# A minibinder on the strands and loops of Na(+)-translocating NADH-quinone reductase subunit B

The surface covered by this 70-residue binder is a stretch of strands bearing tyrosines and aliphatic side chains, bordered by a helix and by loops carrying acidic residues. It belongs to Na(+)-translocating NADH-quinone reductase subunit B from Alteromonadales.

Target sequence: MEVTMQLSEIKLAISQQTKHPTIISYADSNHYLLGVEDLRGNFYSVRNKAGKQLSLHSIKQAEVLLKQQGIHYAMIEIQTAYDEMIGNSSASHYHYRVEF

Starting binder: DEEESSELYRRRRRRLERFLEVIRELYEASSKSQRKEVRDIFLSFAKKNAKSLSKELKKLLYDFYNRLFN

This is the structural model for those sequences.
């Protein structure tokens, strides 16, 4: 079974209301990942033909791509590593719905 | 120890600055009505980390807040 998701597949994937378009920001990188997240929190990244994850440099870039697919919202997941650096017992993950 | 302490501070500062840049991008990407939620995310982070932030990093957060949300 192939687990590759292409950009054009996002609209169908979210139509069943079991997945949401998702943009993930990692604290230790200068880029974003684009894909879908299911109701259990599994993330399915968009990949190019070579099988590499689509990597974006801004939220705006992701919005443009999603708009091209007829999608006008996304969930933003922010993973901050600051809590880990200071020894806190819980990492912070923030979820935010952006409409565009 | 001093070199290690400076390196730890620089890592913490870089990660904080990355978080703030993401907040800025969220703010720019959000409608006016949604920007309150972006502010709430920032304040939640600041409150959770208040006791562990150095004086310098607290000032960075304060200046960021005033520039973006005020």
């Amino acid at each position: 079974m192939e687990v590759t998701m292409q950009l054009s597949e996002i609209k169908l994937a979210i139509s069943q209301q079991t997945k949401h378009p998702t943009i993930i920001s990692y604290a230790d990188s200068n880029h974003y990942l684009l894909g879908v997240e299911d109701l259990r929190g599994n993330f399915y990244s968009v990949r190019n033909k070579a099988g590499k994850q689509l990597s974006l440099h801004s939220i705006k870039q992701a919005e443009v791509l999603l708009k091209q697919q007829g999608i006008h919202y996304a969930m933003i997941e922010i993973q901050t590593a600051y809590d880990e650096m200071i020894g806190n017992s819980s990492a912070s993950h923030y979820h935010y719905r952006v409409e565009f | 120890d001093e070199e290690e302490s400076s390196e730890l501070y620089r890592r913490r500062r870089r990660r904080l600055e990355r978080f703030l840049e993401v907040i800025r991008e969220l703010y720019e990407a959000s409608s006016k009505s949604q920007r309150k939620e972006v502010r709430d995310i920032f304040l939640s982070f600041a409150k959770k980390n208040a006791k562990s932030l150095s004086k310098e990093l607290k000032k960075l957060l304060y200046d960021f807040y005033n520039r973006l949300f005020n």

The binder lays its first two helices across this surface. Each mutant is built on and compared with the reference, the best design so far, initially the starting binder. All structures and effects described here come from computation, not experiment.

## The helix 1 rim

The modeled complex suggests that E25M loosens binding to the target. Binder Glu25 hydrogen-bonds to target Tyr32 and the backbone of Ile59, and rests against Tyr32 and Ser58. Methionine has no carboxylate to make those bonds, a likely reason that the mutant cannot be placed reliably on the target. Glutamate stays.

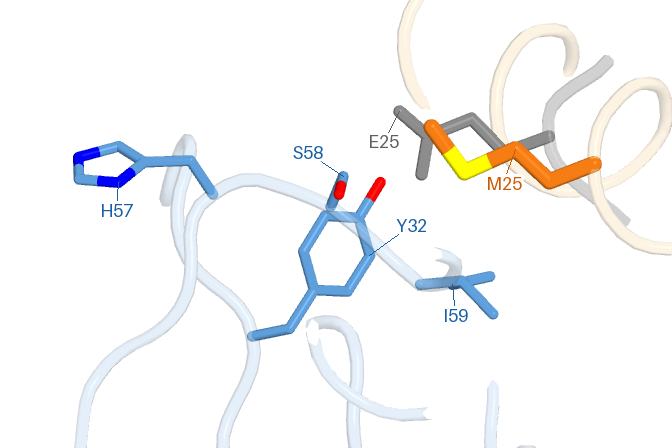
E25M, with the old side chain gray, the new one orange, and target Tyr32, His57, Ser58 and Ile59 blue. Each close-up shows one of several predicted models, with close polar atoms joined by dashes; only those that persist from model to model count as bonds in the text.

With E17R and L60I installed, the design is expected to bind about as well as the reference. Neither position, in helices 1 and 3 respectively, touches the target steadily before or after, and neither swap is kept.

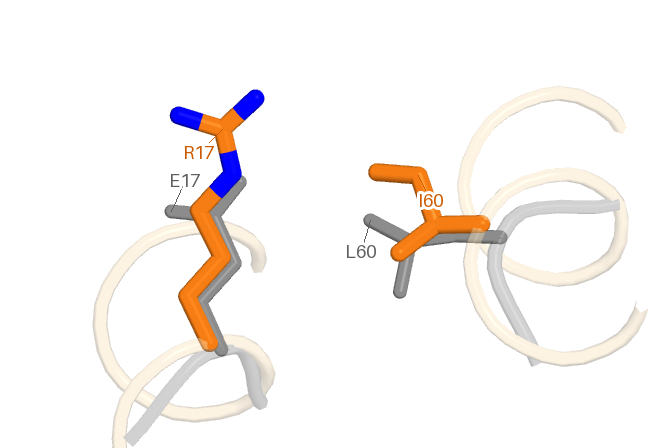
E17R and L60I, with no target residue near enough to draw.

Relative to the reference, R12E, E25R, L26A and S30K make the predicted interaction weaker. Binder Arg12 normally lies against target Tyr82 and Met85, binder Leu26 covers target Ile59, Ile76 and Tyr96, and binder Ser30 hydrogen-bonds to that last tyrosine. Reversing two charges, trimming the leucine or replacing the serine could each contribute. The mutant lacks a dependable pose and is dropped.

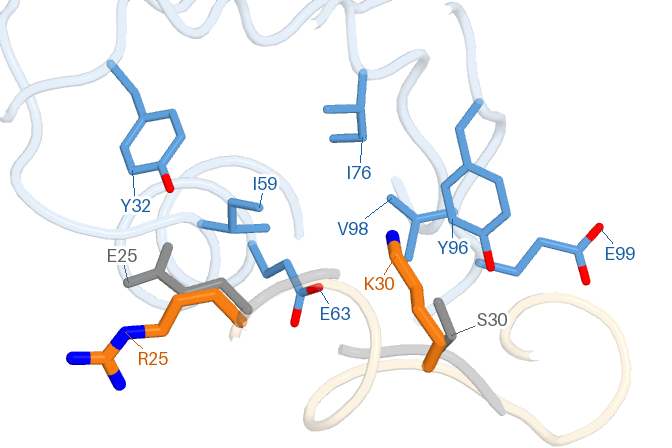
E25R and S30K overlaid on the earlier pose, near target Tyr32, Ile59, Glu63 and Tyr96.

## Helix 2 and the strand tyrosines

Modeling suggests that E25P with I41Y loosens binding. Proline removes the hydrogen-bonding side chain of binder Glu25 and tends to distort a helix, while tyrosine adds bulk where binder Ile41 meets target Tyr94 and Tyr96. No convincing complex emerges, and the reference stands.

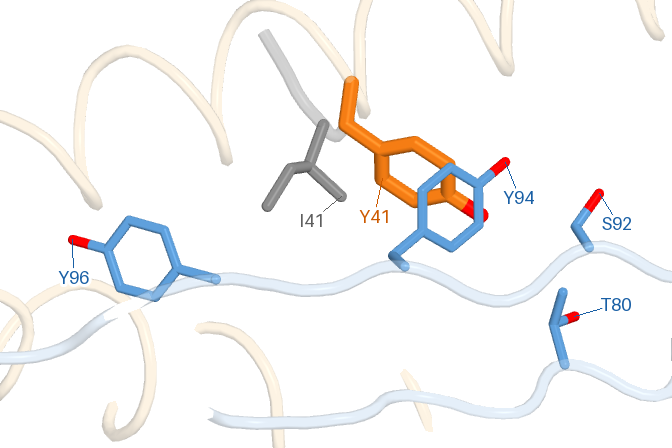
I41Y overlaid on the earlier pose, beside target Thr80, Ser92, Tyr94 and Tyr96.

With E37D in place, the prediction is a roughly equivalent binder. Aspartate is one carbon shorter but keeps both the charge and the packing against target Tyr96. With no clear gain, binder Glu37 remains.

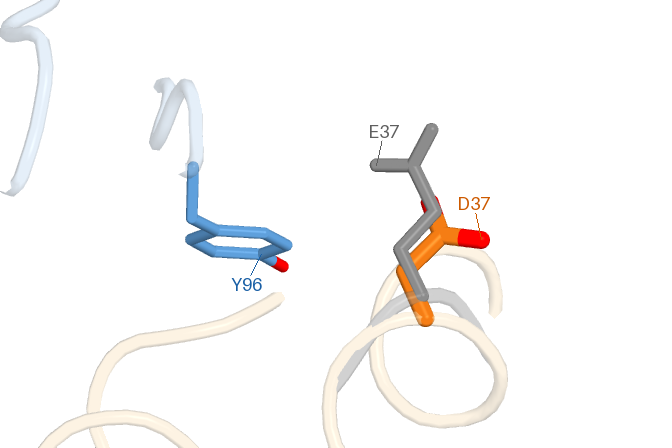
E37D beside target Tyr96.

I41Y alone makes the computed interaction weaker than that of the reference. The isoleucine fits against target Tyr94 and Tyr96, whereas the mutant has no well-defined placement. A longer, rigid ring probably crowds this spot, and the swap is discarded.

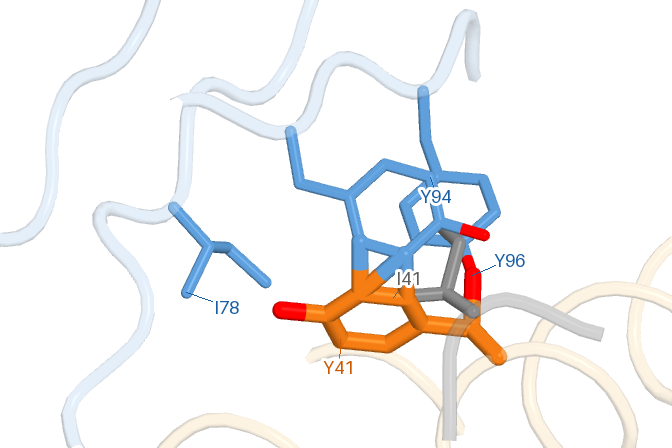
I41Y among target Ile78, Tyr94 and Tyr96.

The modeled complex suggests that F45Y with S52V tightens binding. Binder Phe45 contacts target Thr80, Tyr82 and Tyr94; its tyrosine replacement keeps the Thr80 packing and hydrogen-bonds to Tyr94 through its own backbone. Binder Ser52 only grazes target Tyr82 and Ile86, but valine settles against Ile86, a plausible hydrophobic gain. Elsewhere, binder Arg18 gains packing with target Ser29, while binder Arg15 and Phe19 lose target Met85 and Tyr94, respectively. Neither swap can be credited alone, and both enter the new reference.

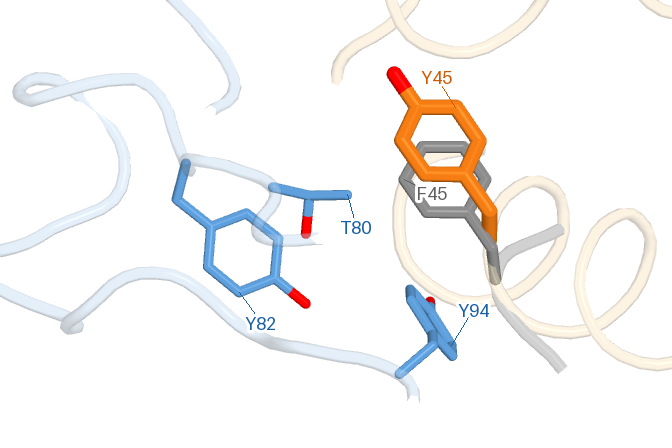
F45Y with target Thr80, Tyr82 and Tyr94.

## The polar loops and the adjoining core

With R11Y, R18P, E25K and E37I installed, the design is predicted to be a far inferior binder. Binder Arg11 forms a salt bridge with target Asp83, and binder Arg18 hydrogen-bonds to target Ser25 and the backbones of Ser29 and His31. The swaps remove both arginines, put proline inside helix 1, reverse the charge at binder position 25 and alter a neighbor of target Tyr96. No reliable pose remains, and none is retained.

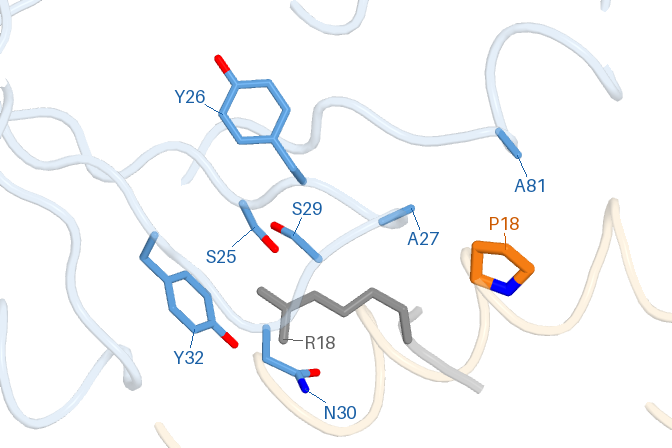
R18P near target Ser25, Ser29, Asn30 and Tyr32.

Relative to the reference, R11H, E37Q, K48E and N49F make the modeled interaction much weaker. Histidine is a short, mostly neutral substitute for the arginine paired with target Asp83. Glutamate cannot donate a hydrogen bond to target Ser92 as binder Lys48 can, and phenylalanine adds bulk where binder Asn49 skims target Tyr82. The placement is too uncertain to separate these explanations, and the mutant is set aside.

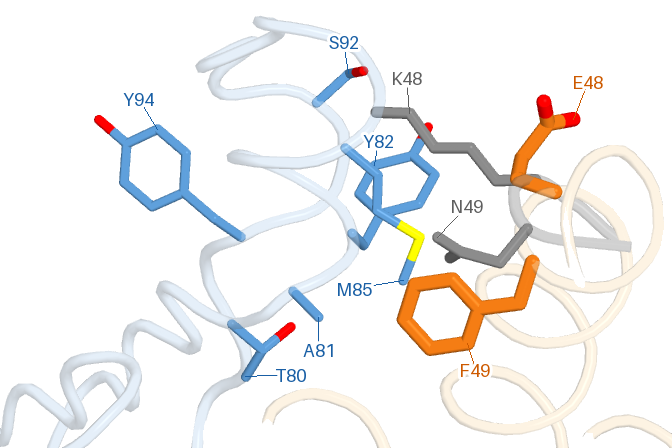
K48E and N49F near target Tyr82, Met85, Ser92 and Tyr94.

The model suggests that F19L with I41T loosens binding sharply. Binder Phe19 covers target Ile78 and Thr80, next to the contact of binder Ile41 with target Tyr94 and Tyr96. Both swaps reduce nonpolar surface, which may leave the core underfilled and explain the lack of a credible complex. The reference is unchanged.

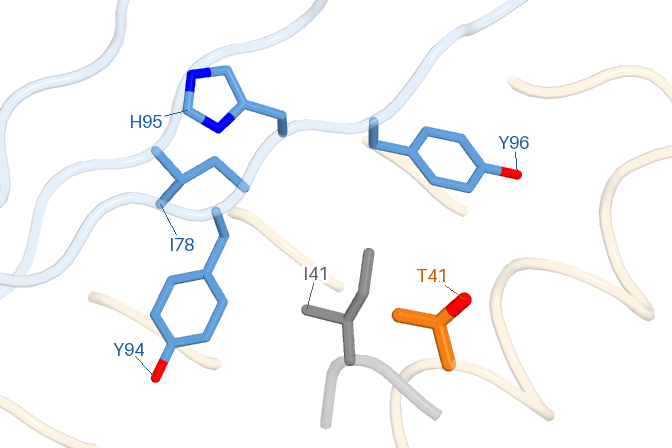
I41T with target Ile78, Tyr94, His95 and Tyr96.

Carrying R11Y, R15M, R18L and Q34W, the design is expected to be a much poorer binder. Neutral side chains cannot reproduce the salt bridges from binder Arg11 and Arg15 to target Asp83 and Asp28, nor can leucine supply the hydrogen bonds of binder Arg18. Tryptophan also replaces the glutamine bonded to the backbone of target Arg97. This mutant docks unreliably, perhaps for want of polar anchors, and is dropped.

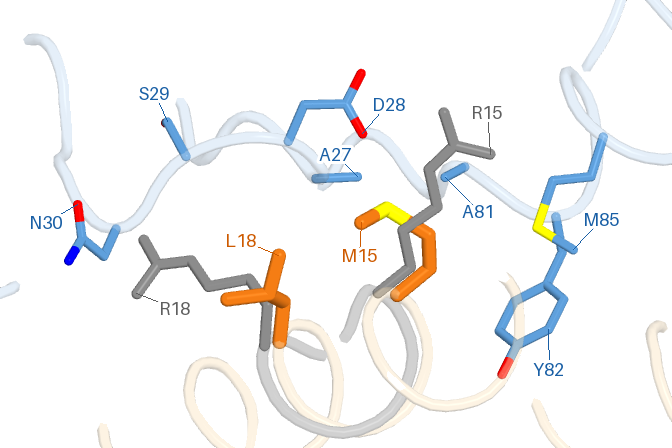
R18L and R15M near target Asp28, Ser29, Asn30 and Ala81.

## Around target Tyr96 and Ile59

Compared with the reference, V38L makes the predicted interaction much stronger. Both side chains lie against target Tyr96, but leucine reaches farther and generally suits a helix better. New contacts appear elsewhere: binder Arg15 meets target Ala27, binder Leu26 meets target Ile78, and the backbone of binder Gln34 hydrogen-bonds to target Tyr96. The helices may seat better, although the local contact does not explain so large a gain. Leu38 joins the reference.

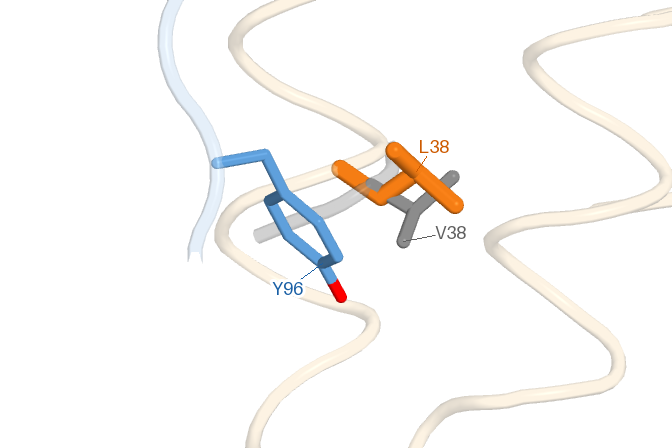
V38L beside target Tyr96.

The modeled complex suggests that F19L, V22A, A29R and Y45R greatly loosen binding. The first two swaps shrink side chains that share target Ile78. Arginine replaces both binder Ala29, at the fringe near target Glu63 and Glu99, and the ring of binder Tyr45, which lies on target Thr80 and Tyr94. Lost core packing is a reasonable inference, though there is no trustworthy pose to inspect. The reference holds.

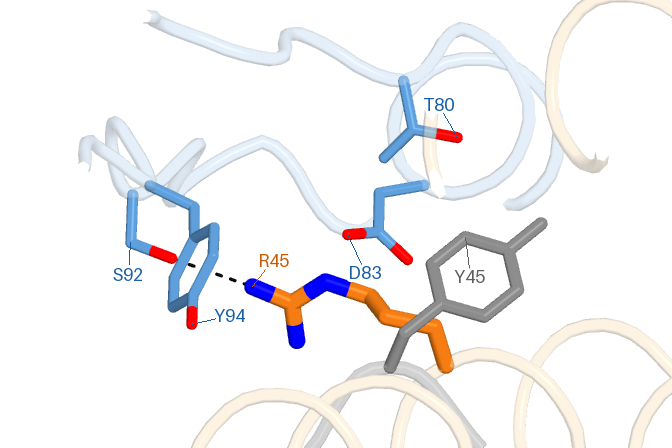
Y45R near target Thr80, Asp83, Ser92 and Tyr94.

With R12K, Y27H, A29M and S44D installed, the design is predicted to be a superior binder. Binder Met29 reaches target Ile59 and Val98, a nonpolar patch that alanine misses. Binder Asp44 packs against and hydrogen-bonds to target Tyr94, which serine only brushes. Binder Lys12 rests on target Tyr82, replacing a marginal contact with Met85, while binder position 27 still makes no steady contact. Binder Leu26 loses target Ile78. The individual shares are unknown, and all four swaps are carried forward.

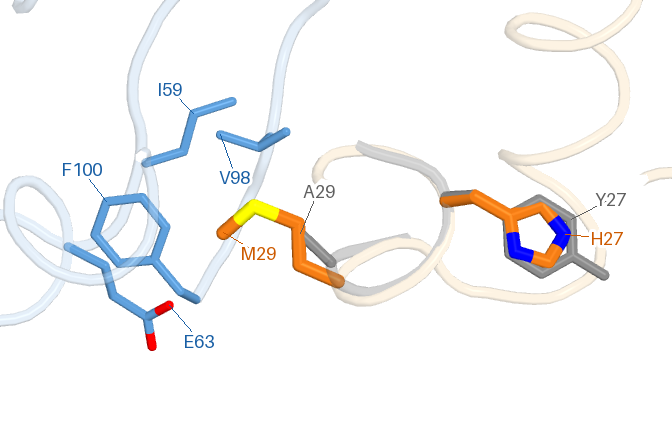
A29M and Y27H with target Ile59, Glu63, Val98 and Phe100.

## The middle of helix 1

Relative to the reference, R15P, S30Q, Y45I and L53F make the computed interaction far weaker. Binder Arg15 forms salt bridges with target Asp28 and Glu84 and hydrogen-bonds to the Ala81 backbone; proline hardly reaches these loops. Binder Ile45 retains only packing against target Tyr94, giving up Thr80, Tyr82 and the backbone hydrogen bond. Binder Gln30 and Phe53 preserve their predecessors' contacts, so positions 15 and 45 are the likelier causes. The mutant is discarded.

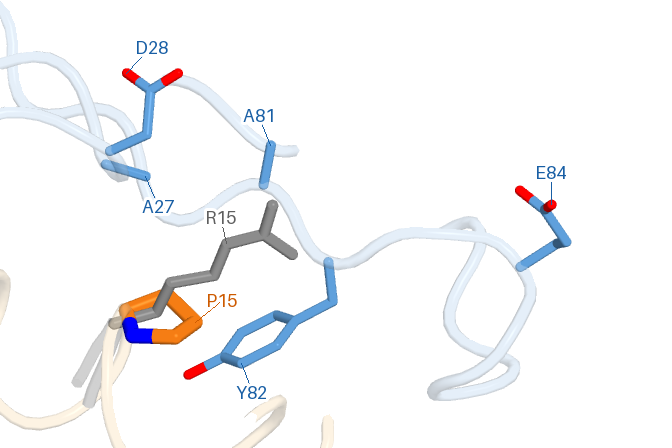
R15P with target Ala27, Asp28, Ala81, Tyr82 and Glu84.

Modeling suggests that F19R loosens binding. Binder Phe19 spans target Ile78, Thr80 and Tyr94, whereas arginine touches only Thr80 and Ala27. Binder Arg15 also loses packing with target Ala27 and Tyr82, and binder Arg18 loses its bond to target Ser25. A charged, flexible chain seems a poor cover for this largely nonpolar patch, and phenylalanine stays.

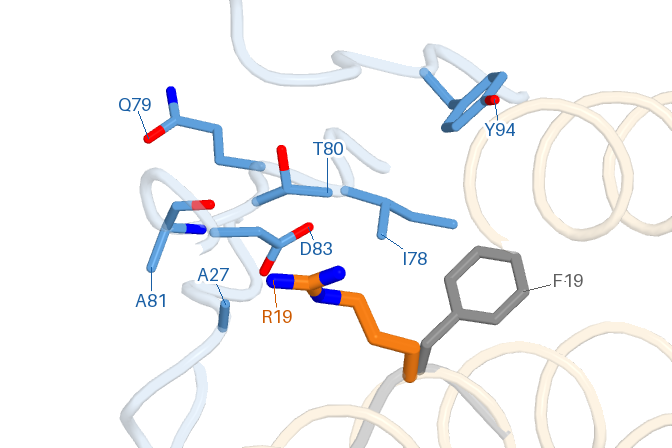
F19R among target Ala27, Ile78, Thr80 and Tyr94.

With V22K and E37L, the design is expected to be a far inferior binder. Binder Val22 sits against target Tyr32 and Ile78. Lysine leaves Ile78 and hydrogen-bonds to target Ser25, Tyr32 and the backbones of Tyr26 and Ser29, while binder Arg18 loses its own bond to target Ser25. Binder Leu37 keeps target Tyr96 and adds Tyr94. The added contacts do not explain the outcome; burying a charge beside binder Arg18 may cost more than they return. Neither swap is kept.

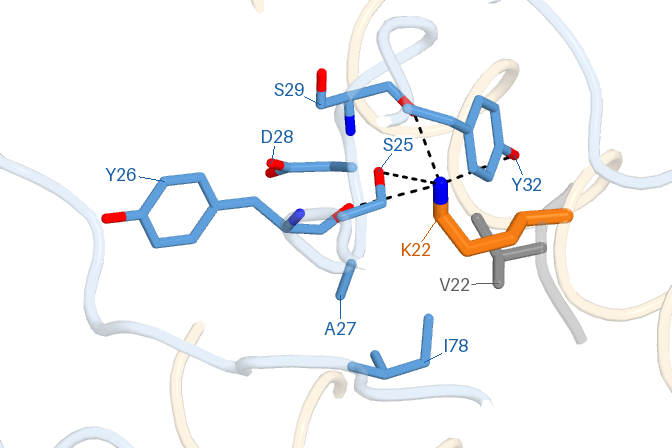
V22K with target Ser25, Tyr26, Ser29, Tyr32 and Ile78.

## The whole interface

The best design carries R12K, Y27H, A29M, V38L, S44D, F45Y and S52V. Its interface is modeled with confidence, and it is predicted to bind far better than the starting binder.

Final binder: DEEESSELYRRKRRRLERFLEVIRELHEMSSKSQRKELRDIFLDYAKKNAKVLSKELKKLLYDFYNRLFN

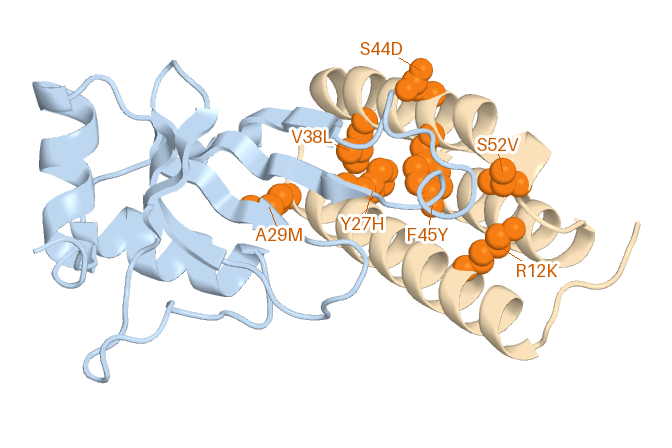
The final complex, with the target pale blue, the binder pale orange and side chains that differ from the start as orange spheres.

The predictions favor a closely fitted hydrophobic center, with binder Phe19, Val22, Leu26 and Ile41 over the target's strands and leucine at binder position 38 against target Tyr96. Leu38 is the only gain traced to a single swap. As parts of combinations, they also favor binder Tyr45 and Asp44 at target Tyr94, and nonpolar reach at the edges: binder Met29 toward target Ile59 and Val98, and binder Val52 toward target Ile86.

Around that center, the models prefer binder Glu25 bonded to target Tyr32 and the Ile59 backbone. Arginines at binder positions 15 and 18 appear to suit the acidic and polar loops, though that evidence comes from multiple swaps. The predictions argue against positive charge at binder position 19 and probably 22, tyrosine at 41 and loss of the carboxylate at 25, and less directly against smaller core side chains and proline within helix 1.